Target, signal peptidase I from Actinomycetota (possibly a single domain): MLPLRRFVVDEDSMVPALHAGDRLIGLRMRTPRRGAIVCFPHPNRDDFWLVKRIMATPGDDVEIRNGDLSVNGRPSRDLKEDLRPLEPDGRWEVGSGEMFVLSDAHHSTRADSRKYGPVPIRGSYRVIGRTG

Starting antibody Fv: VH: EVQLQESGPSLVKPSQTLSLTCSVTGDSVTNDVWSWIRKFPGNKLEYMGYILLSGSTYYHPSLKSRISITRDTSKNQYYLQLNSVTTEDTATYYCARTDDDYWGQGTSVTVSS VL: DIVLTQSPATLSVTPGDSVSLSCRASQSVDKELHWYQQKSHESPRLLIKYADELESGIPSRFSGSGSGTDFTLSINSVETEDFGMYFCQQSISNPVTFGGGTKLEIK

Backbone model:
Amino acid sequence: MLPLRRFVVDEDSMVPALHAGDRLIGLRMRTPRRGAIVCFPHPNRDDFWLVKRIMATPGDDVEIRNGDLSVNGRPSRDLKEDLRPLEPDGRWEVGSGEMFVLSDAHHSTRADSRKYGPVPIRGSYRVIGRTG
Amino acid sequence: EVQLQESGPSLVKPSQTLSLTCSVTGDSVTNDVWSWIRKFPGNKLEYMGYILLSGSTYYHPSLKSRISITRDTSKNQYYLQLNSVTTEDTATYYCARTDDDYWGQGTSVTVSS
Amino acid sequence: DIVLTQSPATLSVTPGDSVSLSCRASQSVDKELHWYQQKSHESPRLLIKYADELESGIPSRFSGSGSGTDFTLSINSVETEDFGMYFCQQSISNPVTFGGGTKLEIK
């Protein structure tokens, strides 16, 4: 066994990058990188996984204000284009062992760090490709 | 069904390069992660390294200076190259996709003068 | 590197006995601990993944338990086909490592 895990996408929070039915391989992640797609355990549901994009890493300061995302006072380069403003406003500090994640389709769902805050890196997998 | 088969020399002289081929059927070598594992005399197993979907590789730190894992998409094969071998490299070598429990039969390699 | 220490090194039993094989990790591997069987002249075969998940096609007499640093593979009523080598393997961090193995042999 390698530190790998396979996933099947069953929703559209990451369109157009990922679609329902996509088969993914994830590599166990120790060091998060901004812009990477990550699979991680749902904070409140056993045996349930989420797939999101990493917007910020440990030590970062994240702000949503007036529809825009900034990281350390600078506009995020990893936010995917959407015609609708990013909501709600908020500010978060990313602690040791945590990462801040958003859906690419951020208007269609808020089941990401806007709801849960920064999420644990432990037990997460970076998507390294699709297998079919 | 995915099948893997190792091929290469059974005898290599010290200081030479060991070159092994894994032939894959049932899936593309670009669609998954593919590994090399070896078993030493005395039943010790070592995970030597693997090649990712992107072609990027991971190597065991003790081998990093002398190992190379590559692939050929047109032949649907991936390769092990181990430089500057010694008698300590005598082992059975396996190609594998371990997370799905797909293994080759293994090939015995002796390093001897 | 994470060191996995298996004990005993050899276990001699009569078919029908129930046995437990131990694996200890030098640091926590959470549940990222897997068990392989290898018989003479065969490739390794995955038995248990993630400490306690029985692999498809493996007989239910095999089971695994543990988390963190201490893990056990159990065989309830050993059969003659079960004799061979057993290895634990961690996948929490690279390099992924194997234990030294336990040989299960007929008494």
């Amino acid at each position: 066994m390698l530190p790998l895990r396979r996933f099947v996408v069953d929703e559209d929070s990451m369109v157009p990058a990922l679609h329902a039915g996509d088969r993914l391989i994830g590599l166990r992640m120790r060091t998060p990188r901004r812009g990477a797609i990550v699979c991680f355990p749902h904070p409140n549901r056993d045996d349930f996984w989420l797939v999101k994009r990493i917007m910020a890493t440990p030590g970062d300061d994240v702000e949503i204000r007036n529809g825009d995302l900034s990281v350390n006072g600078r506009p995020s380069r990893d936010l995917k284009e959407d015609l609708r403003p990013l909501e709600p406003d908020g500010r978060w500090e990313v602690g040791s062992g945590e990462m801040f994640v958003l859906s690419d389709a951020h208007h269609s769902t808020r089941a990401d760090s806007r709801k849960y805050g920064p999420v644990p890196i432990r037990g997460s997998y970076r998507v390294i490709g699709r297998t079919g | 069904e995915v099948q893997l088969q190792e091929s290469g020399p059974s005898l290599v002289k010290p200081s030479q390069t060991l070159s092994l081929t894994c032939s894959v059927t049932g899936d593309s070598v670009t669609n998954d992660v593919w590994s090399w594992i070896r078993k030493f005399p005395g039943n010790k197993l070592e995970y030597m390294g693997y090649i990712l979907l992107s072609g990027s590789t991971y190597y065991h730190p003790s081998l990093k200076s002398r190992i190379s894992i590559t692939r050929d998409t047109s032949k649907n094969q991936y390769y092990l190259q181990l430089n500057s071998v010694t008698t300590e490299d005598t082992a059975t070598y396996y190609c594998a996709r371990t997370d799905d429990d797909y293994w080759g039969q293994g090939t015995s390699v002796t390093v001897s003068s | 590197d994470i060191v996995l220490t298996q004990s005993p090194a050899t276990l001699s039993v009569t078919p029908g006995d129930s046995v437990s094989l131990s694996c200890r990790a030098s640091q926590s591997v959470d549940k990222e601990l897997h068990w392989y069987q290898q018989k003479s002249h065969e490739s390794p075969r995955l038995l248990i993944k993630y400490a306690d998940e029985l692999e498809s096609g493996i007989p239910s007499r095999f089971s695994g338990s543990g988390s963190g640093t201490d893990f056990t593979l159990s065989i309830n009523s050993v059969e003659t086909e079960d004799f061979g080598m057993y290895f634990c393997q961690q996948s929490i961090s690279n390099p992924v490592t194997f234990g030294g193995g336990t040989k299960l042999e007929i008494k």

The site comprised the target's N-terminal Met1, Leu2, Pro3 and Leu4, strand residues including Ile25, Leu27 and Ile128 to Thr131, and the basic Arg6, Arg28, Arg30 and Arg122. Initially, both antibody chains enclosed Met1 and Leu2, while acidic residues paired with Arg6, Arg28 and Arg122. Numbering was sequential along each chain. All structures and outcomes were computed, not measured, with each effect drawn from a comparison of predicted interfaces.

Trial 1 combined heavy-chain Asn31 to Ala and Thr98 to Leu with light-chain Ser91 to Met. The predicted interface was far worse than that of the running best, the starting design. Ser91, in CDR-L3, had rested against target Met1 and Leu2, whereas the other two residues only grazed the target. Methionine may have crowded this spot, but no reliable pose emerged to confirm it.

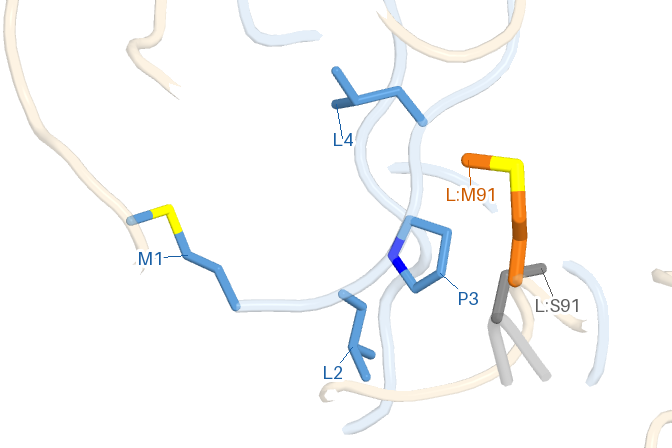
Light-chain Ser91 to Met near target Met1 to Leu4, with the old side chain gray, the new one orange and target residues blue. Here and below, any dashes link polar atoms that lie close in one sampled model; the text goes by what most predictions agree on, which may be fewer bonds.

Trial 2 changed heavy-chain Leu53 to Ile and Thr98 to Asp, which seemed to lower predicted affinity. Leu53, in CDR-H2, had lain against target Ile25 and Gly129. Isoleucine branches nearer the backbone and might have fitted differently, but the pose was too uncertain to implicate either mutation.

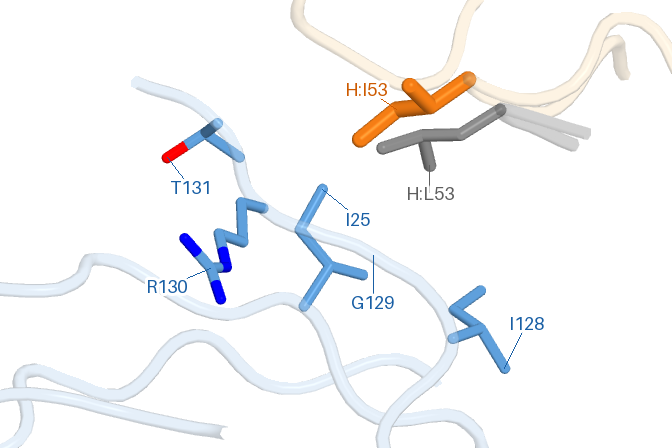
Heavy-chain Leu53 to Ile beside target Ile25 and Ile128 to Thr131.

Trial 3 introduced heavy-chain Asp100 to Gly with light-chain Ile92 to Pro and Asn94 to Val, and was likely a large predicted setback. Glycine removed the carboxylate in CDR-H3 that had paired with target Arg6, and proline could have distorted CDR-L3. Without a dependable pose, both explanations remained conjecture.

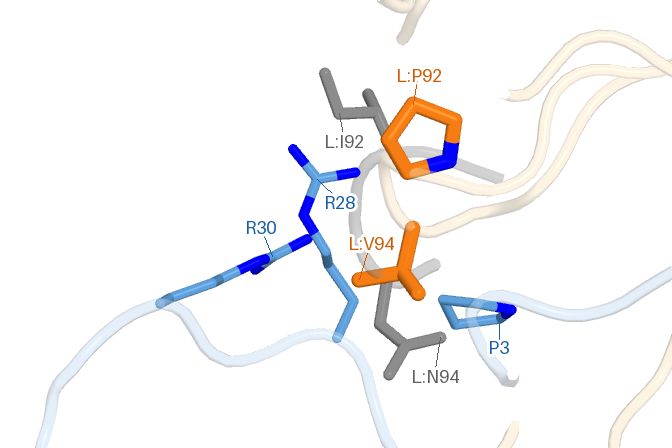
Light-chain Ile92 to Pro and Asn94 to Val near target Pro3, Arg28 and Arg30.

Trial 4 changed heavy-chain Leu53 to Glu, Ser54 to Asn and Thr98 to Glu. The models pointed to a probable gain in affinity. Both glutamates formed salt bridges with target Arg6, and Glu53 traded leucine's contacts for packing on Thr131. Asn54 hydrogen-bonded to the target's Arg130 backbone, where serine had made no steady contact. Heavy-chain Arg97 also no longer lay close to Arg6. Better charge matching plausibly contributed, and all three mutations were carried forward.

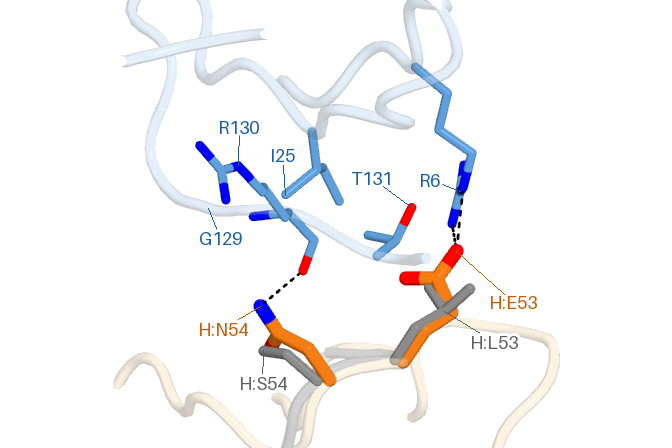
Heavy-chain Leu53 to Glu and Ser54 to Asn near target Arg6, Arg130 and Thr131, with the old binder laid onto the new pose.

Trial 5 changed heavy-chain Glu53 to Tyr and Glu98 to Met. The predicted interface was about equal to that of the running best. Both salt bridges to target Arg6 disappeared, but Tyr53 covered Ile25 and Gly129 to Thr131 and hydrogen-bonded to the Gly129 and Arg130 backbone. Met98 lay along target Leu4 to Arg6. These contacts apparently compensated for the lost charges, and the running best was retained.

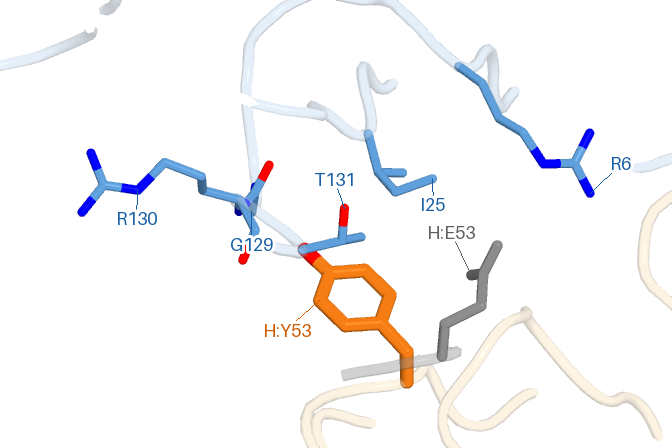
Heavy-chain Glu53 to Tyr among target Arg6, Ile25 and Gly129 to Thr131.

Trial 6 paired heavy-chain Leu52 to Phe with light-chain Glu32 to Gln, which appeared to leave predicted affinity lower. Phe52, in CDR-H2, added target Leu4 and Ile128 to leucine's contact with Ile25, although heavy-chain Tyr50 lost Leu4. In CDR-L1, neutral Gln32 only brushed target Arg28, with which glutamate had formed a salt bridge. Either the bulkier ring or the uncompensated loss of that bridge could have been responsible.

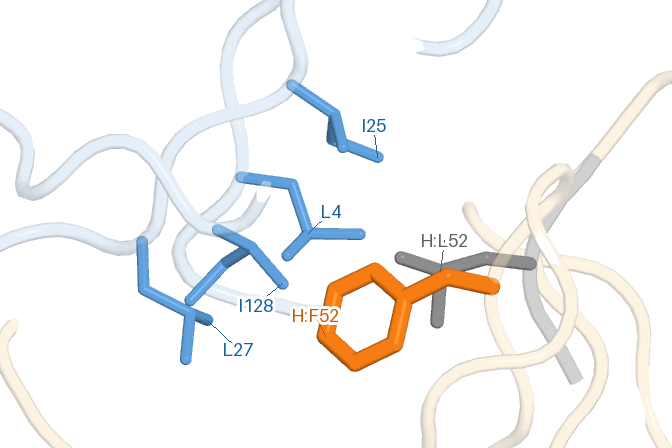
Heavy-chain Leu52 to Phe beside target Leu4, Ile25, Leu27 and Ile128.

Trial 7 combined heavy-chain Asp100 to Phe with light-chain Asp30 to Glu and Asn94 to Leu, and was likely an improvement in predicted binding. Asp100 had by then lost steady contact with the target, whereas Phe100 packed against Met1 and Leu2. Leu94 kept asparagine's contact with target Pro3 and also reached Leu27, while Glu30 preserved the salt bridges to Arg28 and Arg122. The added nonpolar burial may have outweighed a lost bridge between heavy-chain Asp32 and target Arg6. This variant became the running best.

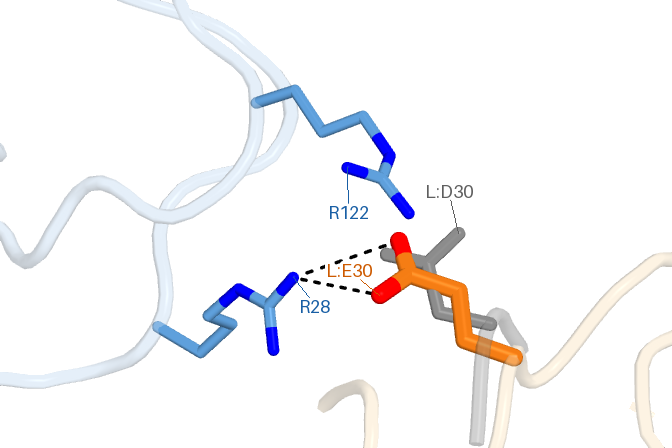
Light-chain Asp30 to Glu beside target Arg28 and Arg122.

Trial 8 introduced heavy-chain Tyr50 to Ser and Phe100 to Met with light-chain Ser93 to Arg. The modelled result was a probable loss in affinity. Both aromatic rings had packed on target Leu2, and Phe100 on Met1 too, but their replacements made only glancing contact. Arg93 placed a positive charge near target Arg30. Looser packing and repulsion were both plausible causes.

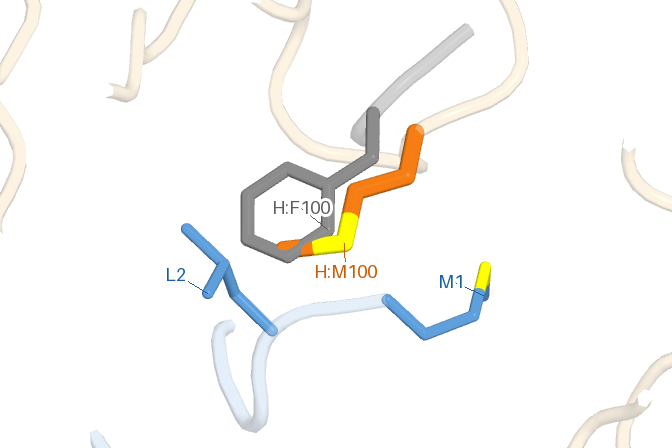
Heavy-chain Phe100 to Met beside target Met1 and Leu2.

Trial 9 changed heavy-chain Leu52 to Met and Phe100 to Tyr. The predicted interface was far worse than that of the running best. Met52 only skimmed target Ile25 and Ile128, where leucine had packed, and neighboring Asn54 lost its bond to the Arg130 backbone. Tyr100 still contacted target Met1 and Leu2, though its hydroxyl may have been costly to bury. The contacts did not fully explain so large a drop.

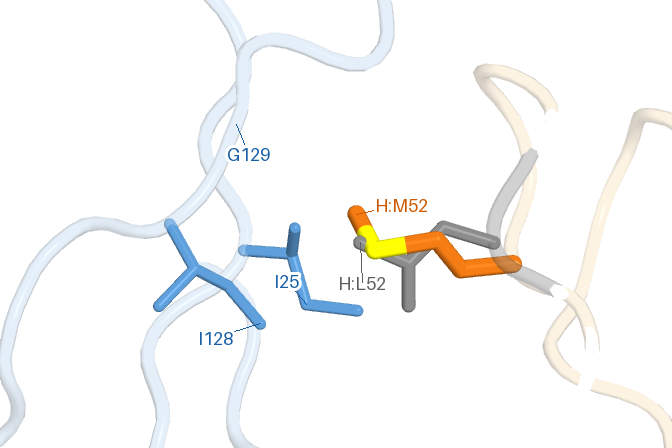
Heavy-chain Leu52 to Met near target Ile25, Ile128 and Gly129.

Trial 10 paired heavy-chain Leu52 to Gly with light-chain Ile92 to Leu, and seemed to reduce predicted affinity. Lacking a side chain, Gly52 gave up the packing on target Ile25 and Ile128. Leu92 settled against target Arg30, which isoleucine had only grazed, but this apparently did not offset the uncovered hydrophobic patch.

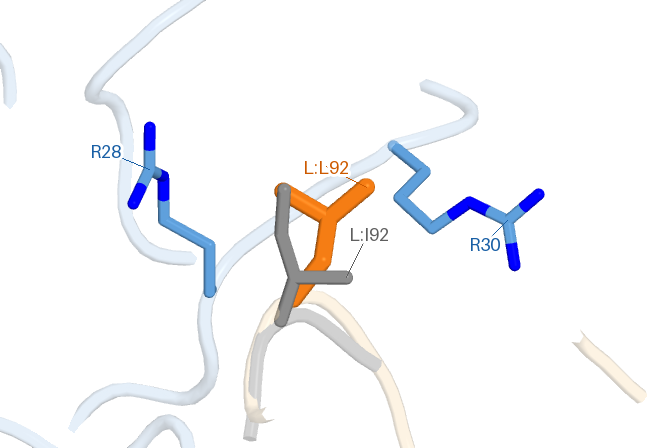
Light-chain Ile92 to Leu near target Arg28 and Arg30.

Trial 11 combined heavy-chain Tyr50 to Arg and Glu53 to Asp with light-chain Ser93 to Ala, and was likely a large predicted setback. Arginine brought charge to a position that had contacted nonpolar target Leu2, and the shorter aspartate may not have reached Arg6. No trustworthy pose was available to test either idea.

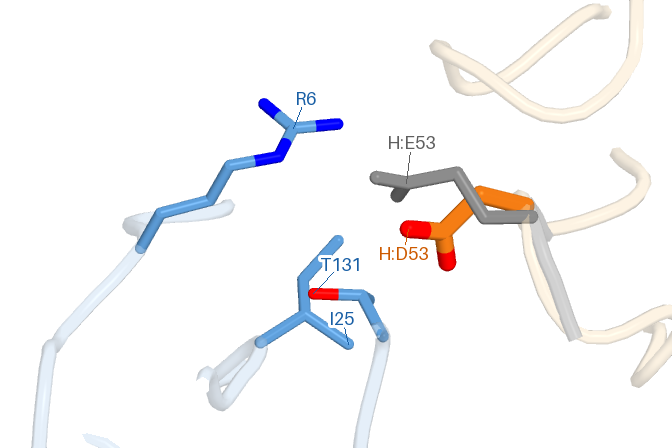
Heavy-chain Glu53 to Asp near target Arg6, Ile25 and Thr131, with the variant laid onto the earlier design's pose.

Trial 12 changed light-chain Glu32 to Trp and Ser93 to Asp. The models suggested no real difference in affinity. Trp32 replaced the salt bridge to target Arg28 with packing against it, while Asp93 formed a new bridge to Arg30, which serine had scarcely reached. Gains and losses may have cancelled, and neither mutation was kept.

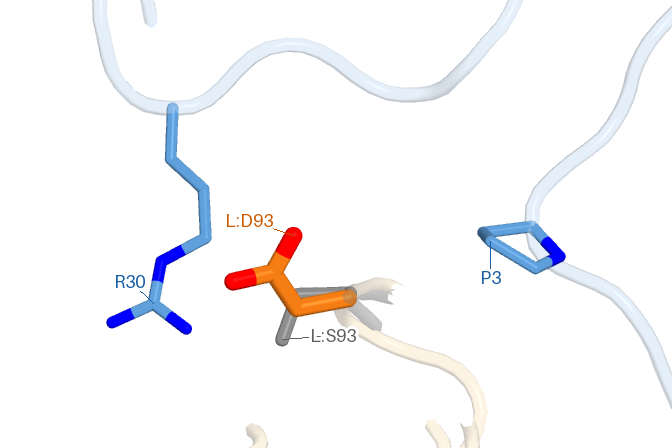
Light-chain Ser93 to Asp near target Pro3 and Arg30.

Trial 13 changed heavy-chain Leu52 to Phe, Asn54 to Thr and Phe100 to Asp. The predicted interface fell far below that of the running best. Phe52 contacted target Leu4 and Ile128 but left Ile25, Thr54 lost the hydrogen bond to the Arg130 backbone, and Asp100 no longer held Met1 or Leu2. Heavy-chain Asp99 took over Glu98's bridge to target Arg6 but released Met1. The losses probably accumulated across both heavy-chain loops.

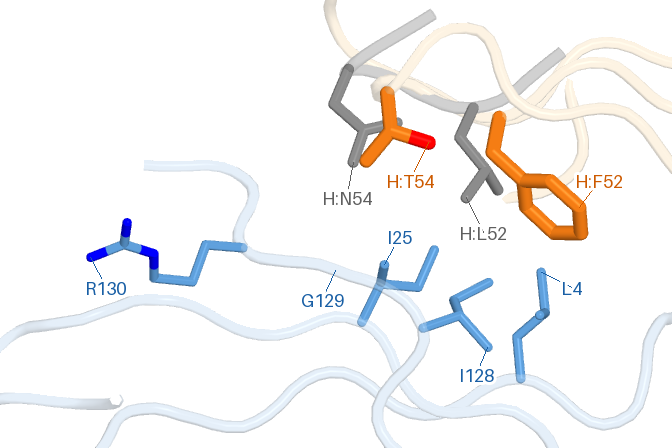
Heavy-chain Leu52 to Phe and Asn54 to Thr near target Leu4, Ile25 and Ile128 to Arg130.

Trial 14 combined heavy-chain Glu53 to Leu and Phe100 to Asp with light-chain Glu30 to Asp, which appeared to leave predicted affinity much lower. These reversions removed a carboxylate that had paired with target Arg6 and the ring that had covered Met1 and Leu2. Aspartate at light-chain position 30 had earlier made the same bridges as glutamate, so the heavy-chain mutations were likelier causes, although the pose was unresolved.

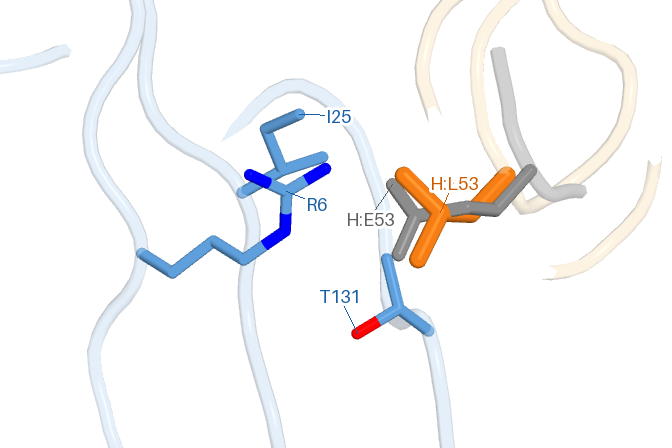
Heavy-chain Glu53 to Leu near target Arg6, Ile25 and Thr131, with the variant laid onto the earlier design's pose.

Trial 15 paired heavy-chain Asp99 to Gly with light-chain Ser93 to Gln, and was likely an improvement in predicted binding. The longer Gln93 hydrogen-bonded to target Arg30, as did the backbone of light-chain Ser28, and light-chain Ile92 packed on Arg28. Gly99 gave up aspartate's packing and backbone hydrogen bond with target Met1, but may have spared the cost of burying a charge. The two effects were not separated, and both mutations were carried forward.

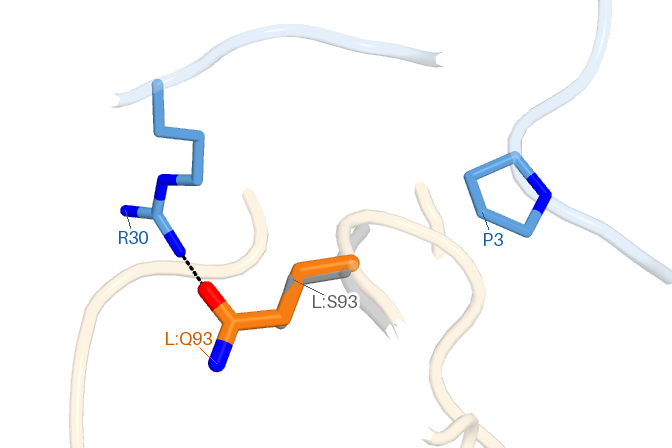
Light-chain Ser93 to Gln near target Pro3 and Arg30.

Trial 16 introduced heavy-chain Val33 to Tyr with light-chain His34 to Phe and Val96 to Ile. The modelled outcome was probably a large loss in affinity. The original residues had contacted target Leu4, Met1 and Leu2, respectively. Enlarging all three may have overfilled the space around the N-terminus, though no credible pose was obtained.

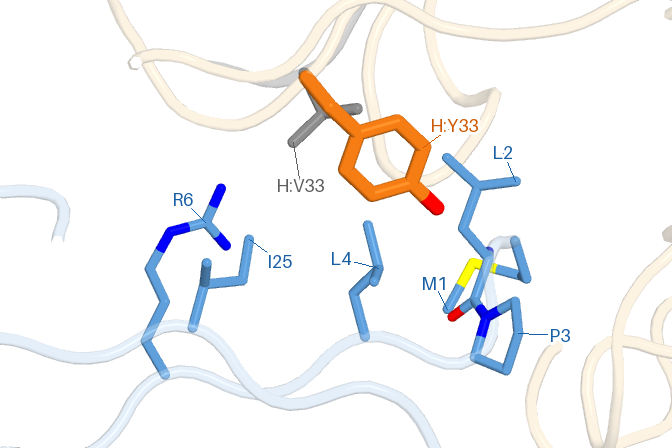
Heavy-chain Val33 to Tyr near target Met1 to Leu4, Arg6 and Ile25, with the variant laid onto the earlier design's pose.

The best design overall came from trial 15. It carried heavy-chain Glu53, Asn54, Glu98, Gly99 and Phe100 with light-chain Glu30, Gln93 and Leu94. Its predicted binding was far better than at the start, and its modelled interface was of moderate confidence.

Final sequence: VH: EVQLQESGPSLVKPSQTLSLTCSVTGDSVTNDVWSWIRKFPGNKLEYMGYILENGSTYYHPSLKSRISITRDTSKNQYYLQLNSVTTEDTATYYCAREGFDYWGQGTSVTVSS VL: DIVLTQSPATLSVTPGDSVSLSCRASQSVEKELHWYQQKSHESPRLLIKYADELESGIPSRFSGSGSGTDFTLSINSVETEDFGMYFCQQSIQLPVTFGGGTKLEIK

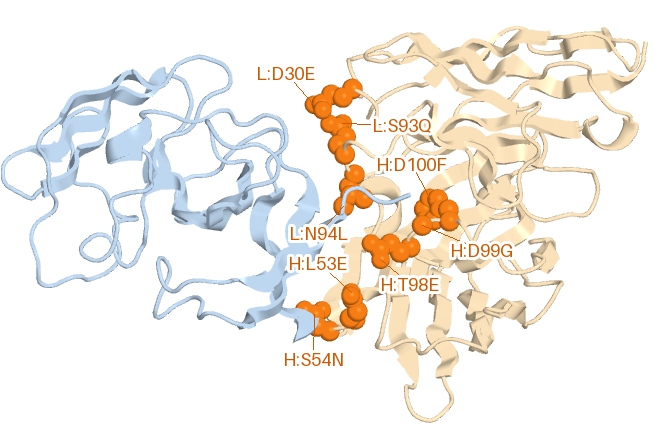
The final complex, with the target pale blue, the binder pale orange and side chains differing from the start as orange spheres.

The predictions favored a snug, largely nonpolar enclosure for target Met1 to Leu4. This was built from heavy-chain Val33, Tyr47, Tyr50 and Phe100 and light-chain His34, Tyr50, Ser91, Leu94 and Val96, with light-chain Tyr36 and Gln89 hydrogen-bonding to the Met1 backbone. Alongside it, they favored heavy-chain Leu52 against target Ile25 and Asn54 at the Arg130 backbone.

For the target's arginines, they favored acidic or hydrogen-bonding partners: heavy-chain Glu53 and Glu98 for Arg6, light-chain Glu30 for Arg28 and Arg122, light-chain Glu32 for Arg28, and light-chain Gln93 for Arg30. Variants that traded salt bridges for broad packing and other polar contacts held level. The predictions disfavored designs that placed positive charge near Arg30, enlarged the small residues around the N-terminus, or replaced heavy-chain Tyr50, Leu52 or Phe100, although each of these changes was tested only alongside others.